Biochemist: The target is a toprim domain-containing protein from Acinetobacter, possibly just one domain of it.

Target sequence: MVSLRHHLHGRLFNPDLYNNIVVDEENQILTVYLHNLSGQIVGYQKYNPNSEDKTGKDPKNTRYFTYRTPGQNAVWGLEFLDSDRPELFIVEGIFKASVLHLLGFNAIAILTSSPSPSLLNWIYTLPYQAIAIGDADKAGENLVRKIGQGATSPKDLDLMGPEEIVNFAIKQFLKAGRSNASKHLI

Starting minibinder, 64 residues: LKLWAKKRPVSDEEIRRVYRMIAKEFGEPNEDVLSFIKLFLERGDSDEEIVRLLVNALRSARAD

Predicted starting complex, target first:
């Protein structure tokens, strides 16, 4: 019998890194809490690995269900941020962020490929260099375009080996340093 | 490569030791490269692994 914690580890999600989550072994549901830019809890995402319902409509039965307080920016992973690190990887989903956390990088999941102007402004006021890592699809390309730095990964991060992910992430960060200089001139 | 675990303390001298192994090719260090060296040392990676990762990433970044 596979516990939810065992399943999450197989997805490169270590629940012991985070305080604002609930691992419900009885119902096999992970809940992560979403924070606004002031650090207040303003939403949640539920993940049910045993559900075949991908509609996002039924919080108890859908594979992913996301709630955000209207008018709020809501992100996941702020509690993991290390102020001594220079990078902040911007990704859409919590499992992509979790992979980067396991490799020691700052990352947040913004739960959208089209961040609002207010979210973009907030990201660029942080004392980190923001680098998008998009999924290998049109939505991931849009995320990279909106953030203005980064790239789509060649495959899903969970299909890449740890060294491959690290090389990709470092490369994108180093290239962005050059891109930031150009961005200010253009 | 090690997955993220309990960080070990890392001195500035350890960071400089690793950077010296690549300095001939990459010149003066910047804070970003030093921060990646620190990250990998904190994870317990060996000097050789760190050098290989950084050289690969830095060369790849130049080529683009």

Where does the binder sit?

Structural biologist: Against target helices and neighboring loops, where hydrophobic residues such as Phe105, Val166 and Ile170 lie among charged ones. The structures are computed, and every change in binding is a prediction rather than a measurement.

Biochemist: The first trial puts isoleucine in place of Leu53, in the binder's third helix. What happens?

Structural biologist: Predicted binding is essentially unchanged. Leucine rests against the target's Glu163 and Val166, while isoleucine only grazes these, Asn167 and Ile170. A snug fit seems unnecessary here. The starting sequence remains the best design so far, the basis for each swap until one improves on it.

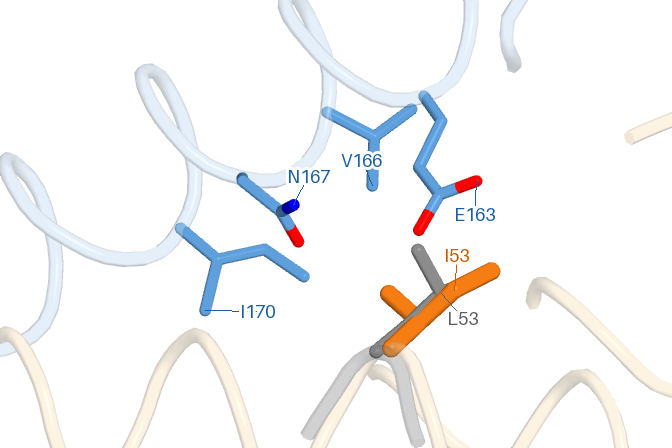
Isoleucine (orange) in place of Leu53 (gray), with target residues Glu163, Val166, Asn167 and Ile170 (blue). The close-ups each come from a single predicted structure, whose polar contacts are dashed; some don't hold up in repeat predictions, and the text doesn't count them.

Biochemist: And leucine in place of Ala57, one turn along?

Structural biologist: Predicted affinity decreases. Alanine sits against the target's Ile170, and leucine also reaches Asn167 and Lys171. But the binder's Arg43 loses its hydrogen bond to the target's Leu103 backbone, and binder Ser60 packs less against Lys171. The extra bulk may unseat the helix.

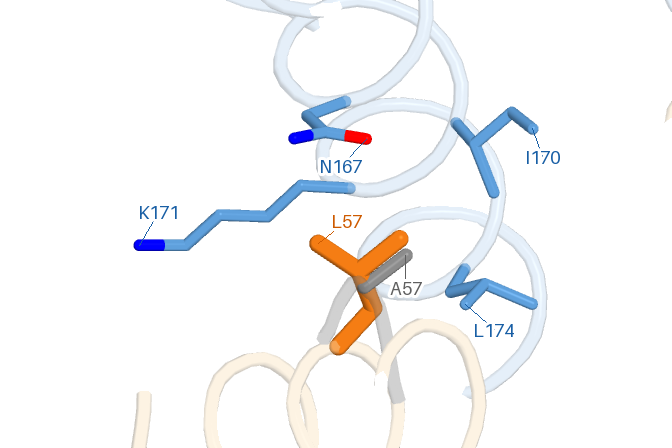
Leucine in place of Ala57, with target Asn167, Ile170, Lys171 and Leu174.

Biochemist: What about tyrosine in place of Leu54?

Structural biologist: That variant is predicted to bind more weakly. Leucine brushes the target's Ile170, whereas tyrosine leans on Leu174, and the binder's Asp64 stops packing against target Lys171. Perhaps the ring fits poorly within the binder.

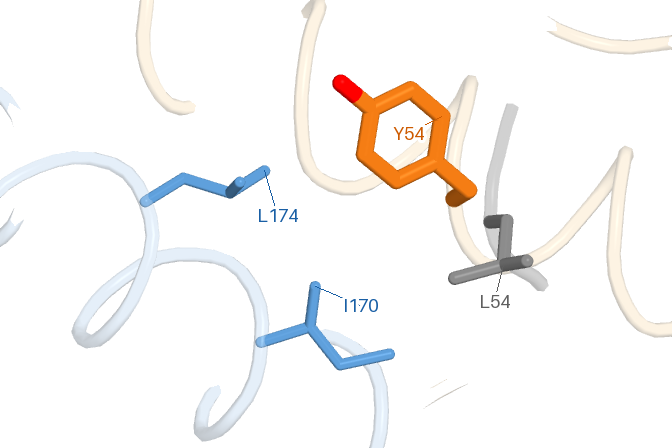
Tyrosine in place of Leu54, with target Ile170 and Leu174.

Biochemist: Tryptophan in place of Asn56, on the same helix?

Structural biologist: The swap is computed to be unfavorable. Tryptophan lies against the target's Glu163 and Asn167, which asparagine hardly reaches, but binder Ser60 loses its hydrogen bond to target Lys171. Covering polar residues with a large ring probably offers little in return.

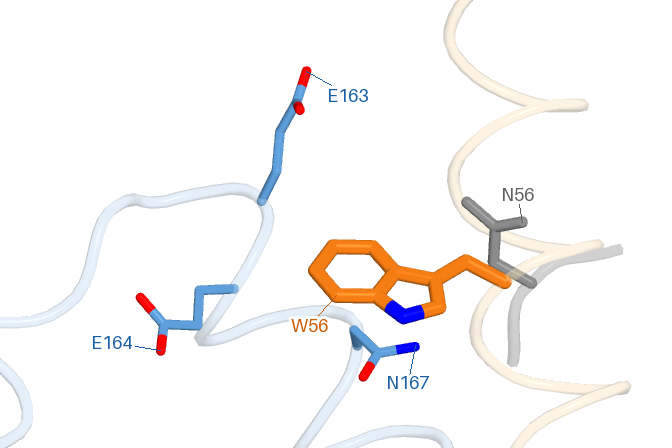
Tryptophan in place of Asn56, with target Glu163, Glu164 and Asn167.

Biochemist: How does methionine fare in place of Asp64, the binder's last residue?

Structural biologist: Predicted binding is greatly reduced. Aspartate forms salt bridges with the target's Lys171 and Lys175, which uncharged methionine cannot do. The variant has no reliable modelled position on the target, so blaming the lost charge is an inference.

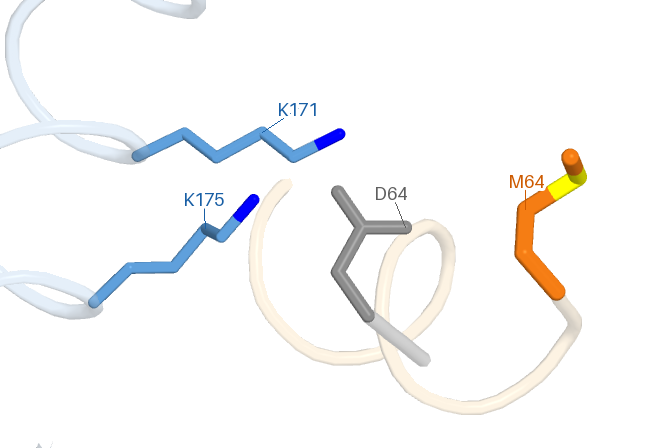
Methionine in place of Asp64, overlaid on the earlier design's pose, with target Lys171 and Lys175.

Biochemist: In the second helix, what does valine do in place of Phe40?

Structural biologist: Predicted affinity decreases sharply. Phenylalanine covers the target's Val166 and Ile170, and with valine the binder's placement becomes uncertain. Valine is hydrophobic too, but presumably too short to fill that space.

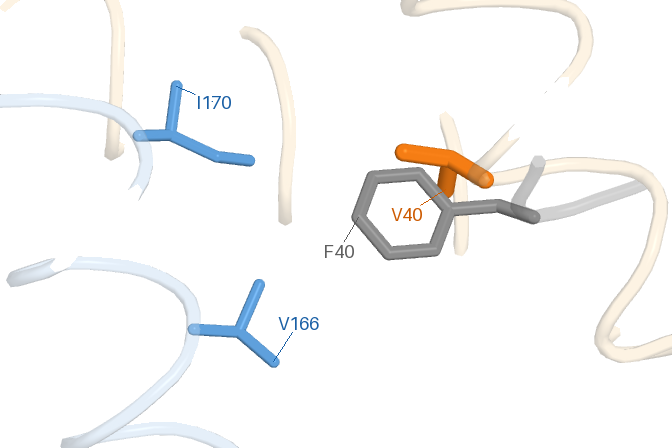
Valine in place of Phe40, overlaid on the earlier design's pose, with target Val166 and Ile170.

Biochemist: And phenylalanine in place of Arg62, late in the third helix?

Structural biologist: Predicted binding stays about level, so arginine remains. It has no persistent partner, whereas the ring meets the target's Arg178. Binder Ala61 gains contact with target Lys171, but binder Asp64 loses its packing against Lys171 and Lys175. These changes may cancel.

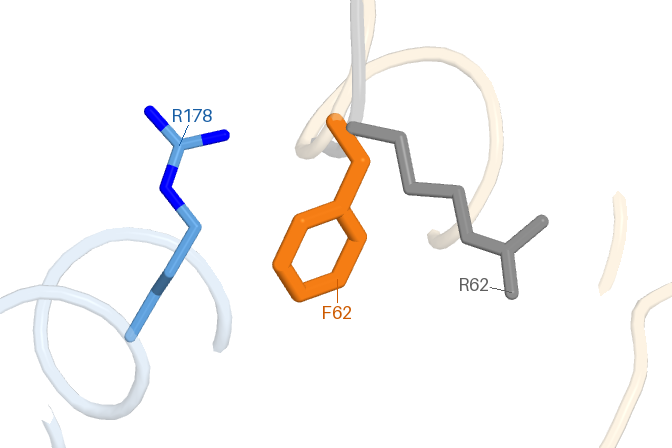
Phenylalanine in place of Arg62, with target Arg178.

Biochemist: What about glycine in place of Asp32, early in the second helix?

Structural biologist: Predicted affinity increases, making this the best design so far. Aspartate presses against the target's Phe173, which glycine only skims, and binder Asp64 loses packing against target Lys171. Lost contacts don't explain a gain, but holding a carboxylate against a hydrophobic ring may have been costly.

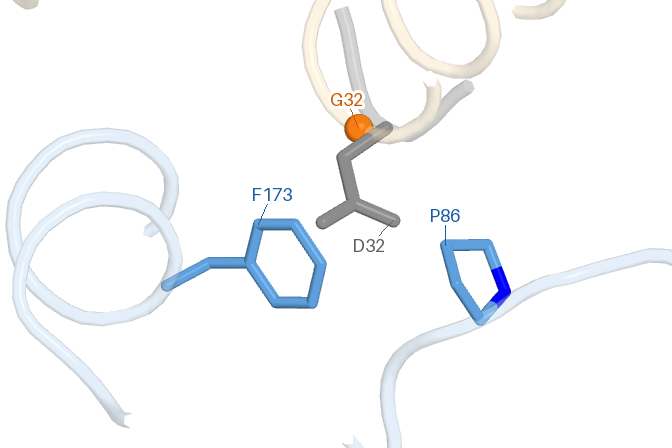
Glycine in place of Asp32, with target Pro86 and Phe173.

Biochemist: With Gly32 kept, what does glutamate do in place of Arg62?

Structural biologist: The design is predicted to bind much more tightly and becomes the best design so far. Neither side chain holds a lasting target contact. Elsewhere, binder Asn30 now nestles against target Leu174 and hydrogen-bonds to its backbone, while binder Glu31 forms a salt bridge with target Lys183. Negative charge may suit the surroundings of target Arg178. Merely removing the positive charge with phenylalanine brings no gain, though that trial lacks Gly32.

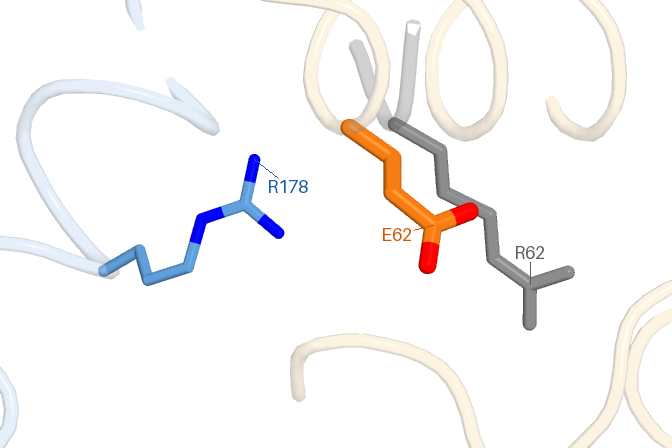
Glutamate in place of Arg62, with target Arg178.

Biochemist: Carrying Gly32 and Glu62 forward, what about leucine in place of Asp45, in the loop after the second helix?

Structural biologist: It is computed to be strongly unfavorable, though neither residue engages the target. Binder Trp4 loses contact with target Phe80 and its backbone hydrogen bond to Leu102, and the bond from binder Asn30 to target Leu174 goes too. Aspartate may cap the third helix and so support the binder's shape.

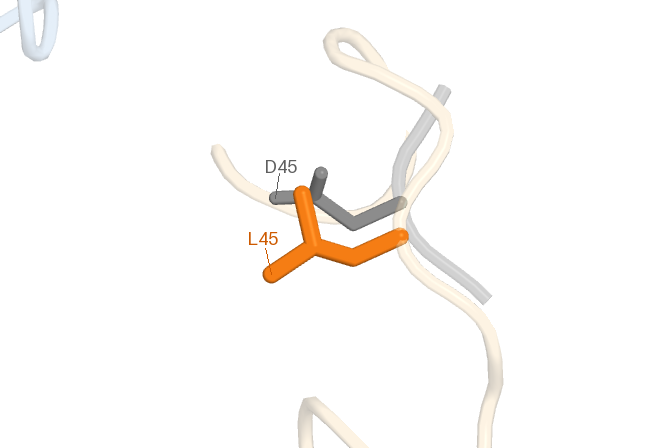
Leucine in place of Asp45, with no target residue close enough to draw.

Biochemist: Asparagine in place of Trp4, in the binder's opening loop?

Structural biologist: Predicted binding is reduced. Tryptophan spans the target's Leu17, Phe80 and Leu102. Asparagine keeps only Leu102, including the backbone hydrogen bond, and binder Glu31 loses its salt bridge to target Lys183. This hydrophobic patch apparently rewards a broad ring.

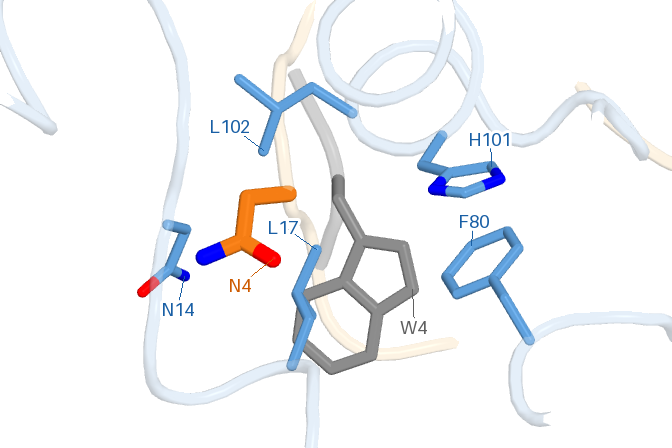
Asparagine in place of Trp4, with target Asn14, Leu17, Phe80, His101 and Leu102.

Biochemist: What follows from glutamine in place of Asp64?

Structural biologist: Predicted affinity decreases. Glutamine still touches the target's Lys171 but forms no salt bridge with it or Lys175. Binder Leu1 gains contact with target Glu163, while binder Arg43 loses its backbone partner, by now target Leu102. Together with methionine, this suggests the negative charge matters.

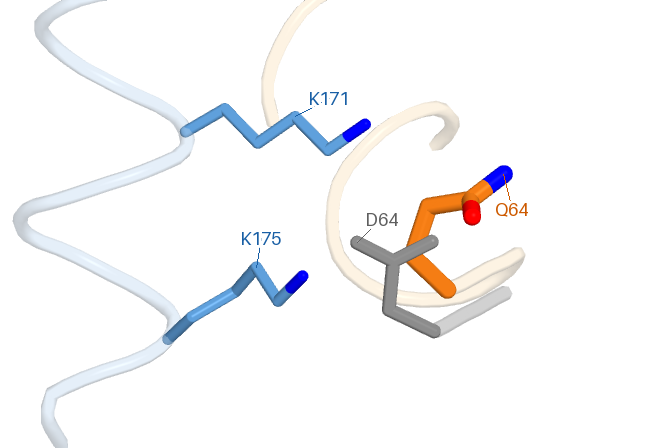
Glutamine in place of Asp64, with target Lys171 and Lys175.

Biochemist: And aspartate in place of Glu28, in the loop before the second helix?

Structural biologist: Predicted binding is about the same, so glutamate stays. Neither acid keeps a target contact. Binder Leu1 picks up target Glu163, and the salt bridge between binder Glu31 and target Lys183 disappears, at little apparent net cost.

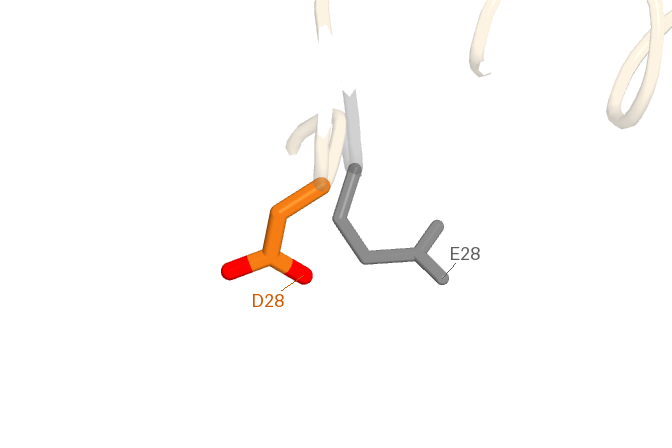
Aspartate in place of Glu28, with no target residue close enough to draw.

Biochemist: Proline in place of Ala5?

Structural biologist: This variant is predicted to bind more weakly. Neither residue has a regular target partner, but the binder's Trp4 and Arg43 both lose hydrogen bonds to the target's Leu102 backbone. Proline may restrict the loop that positions Trp4.

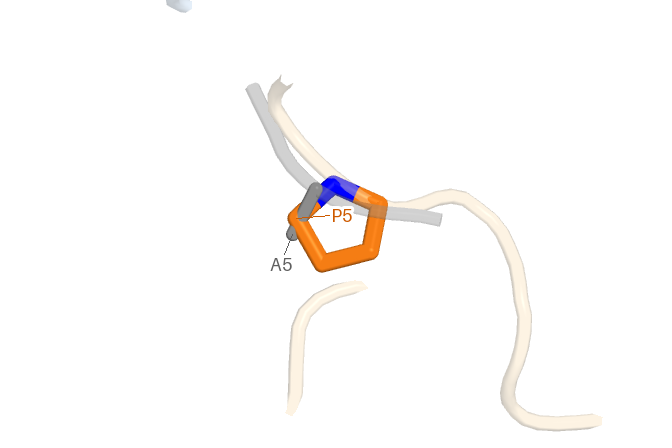
Proline in place of Ala5, with no target residue close enough to draw.

Biochemist: What about aspartate in place of Leu39, in the second helix?

Structural biologist: Predicted affinity decreases steeply. Leucine lies across the target's Arg85, Gly104 and Phe105. Aspartate forms a salt bridge with Arg85 but leaves the others, and hydrogen bonds are lost from binder Ser35 to target Arg85 and from binder Arg43 to target Leu102. The charge pair seems a poor substitute for hydrophobic packing.

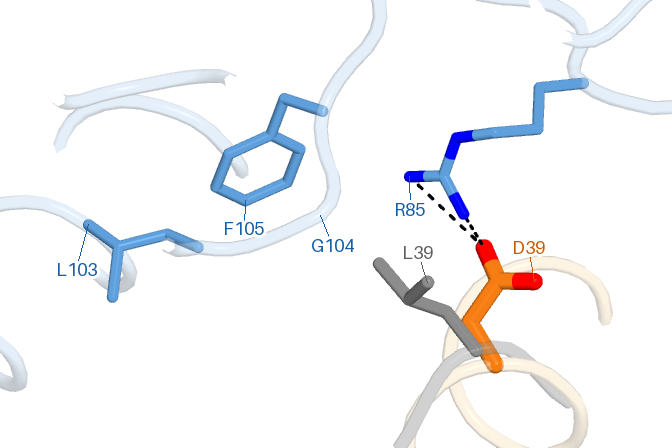
Aspartate in place of Leu39, with target Arg85, Leu103, Gly104 and Phe105.

Biochemist: And serine in place of Leu39?

Structural biologist: Predicted binding is again greatly reduced. Serine hydrogen-bonds to the target's Arg85 but misses Gly104 and Phe105, and the same bonds from binder Ser35 and Arg43 vanish. Since serine is neutral, the shared problem is probably the loss of leucine's nonpolar bulk.

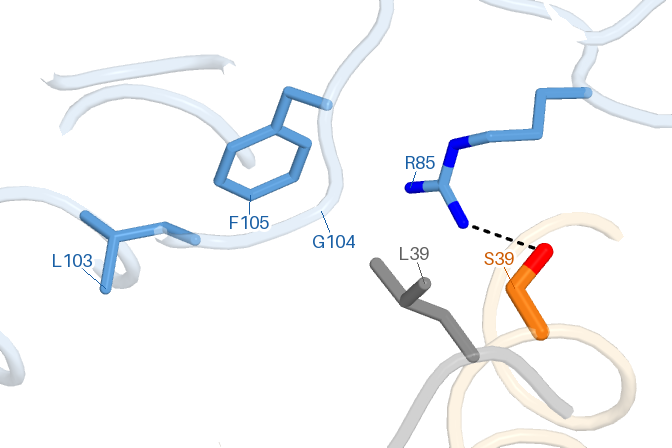
Serine in place of Leu39, with target Arg85, Leu103, Gly104 and Phe105.

Biochemist: How about aspartate in place of Glu31, at the start of that helix?

Structural biologist: Predicted affinity hardly moves, and glutamate is retained. The shorter acid still touches the target's Lys183 but loses the salt bridge. Binder Leu1 gains target Glu163, while binder Arg43 loses its bond to target Leu102. The bridge to Lys183 looks dispensable.

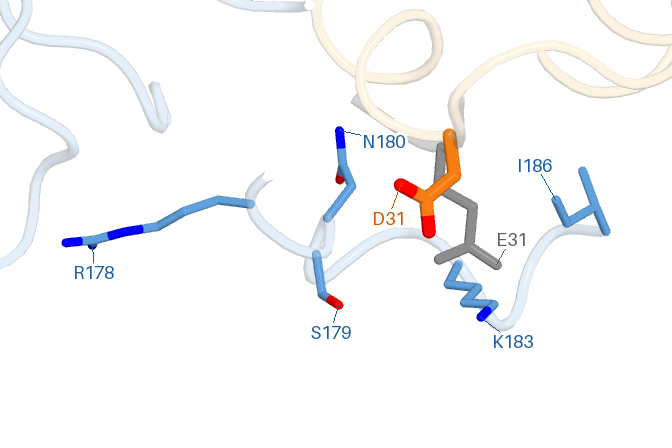
Aspartate in place of Glu31, with target Arg178, Ser179, Asn180, Lys183 and Ile186.

Biochemist: And proline in place of Leu53?

Structural biologist: That is computed to be highly unfavorable. The side chain's contact shifts from the target's Glu163 to Val166. Binder Trp4 and Ala57 gain contacts, but binder Leu1 leaves target Val166 and binder Asn30 lets go of target Leu174. Since isoleucine is tolerated here, proline probably acts by distorting the helix.

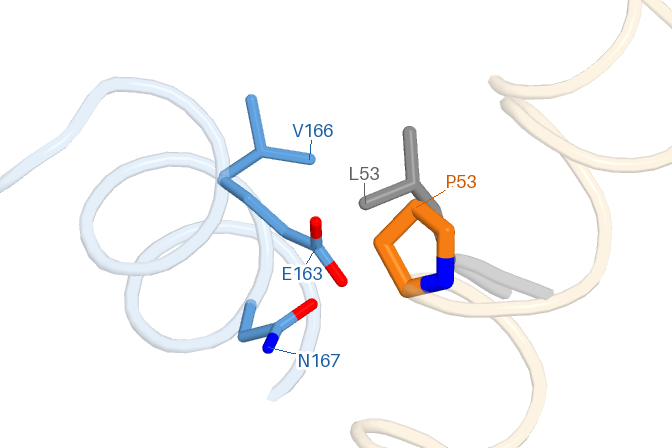
Proline in place of Leu53, with target Glu163, Val166 and Asn167.

Biochemist: Which design is best overall?

Structural biologist: The one with glycine in place of Asp32 and glutamate in place of Arg62. It is predicted to bind much more tightly than the start, with a confidently modelled interface.

Final sequence: LKLWAKKRPVSDEEIRRVYRMIAKEFGEPNEGVLSFIKLFLERGDSDEEIVRLLVNALRSAEAD

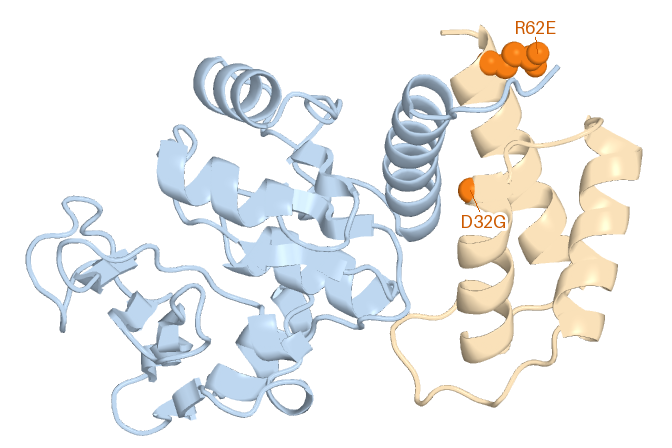
The final complex, with the target pale blue, the binder pale orange and the changed side chains as orange spheres.

Biochemist: So what does this target want from a binder?

Structural biologist: The predictions favor large hydrophobic side chains at the main contacts: binder Trp4 against target Leu17, Phe80 and Leu102, binder Leu39 against target Gly104 and Phe105, and binder Phe40 against target Val166 and Ile170. The binder's Phe36 also covers this surface, and its Lys7 and Arg52 form salt bridges, but no trial tests them.

They also favor acids at binder positions 62 and 64, near the target's Arg178, Lys171 and Lys175, and small residues at binder positions 32 and 57, facing target Phe173 and Ile170. Binder Asp45 is worth keeping despite lying outside the interface, while positions 28, 31 and 53 tolerate conservative swaps.

They disfavor small or polar replacements for the large hydrophobic residues, added bulk at binder positions 54, 56 and 57, and proline at 5 or 53. A new contact helps little in these predictions when it disturbs those already in place.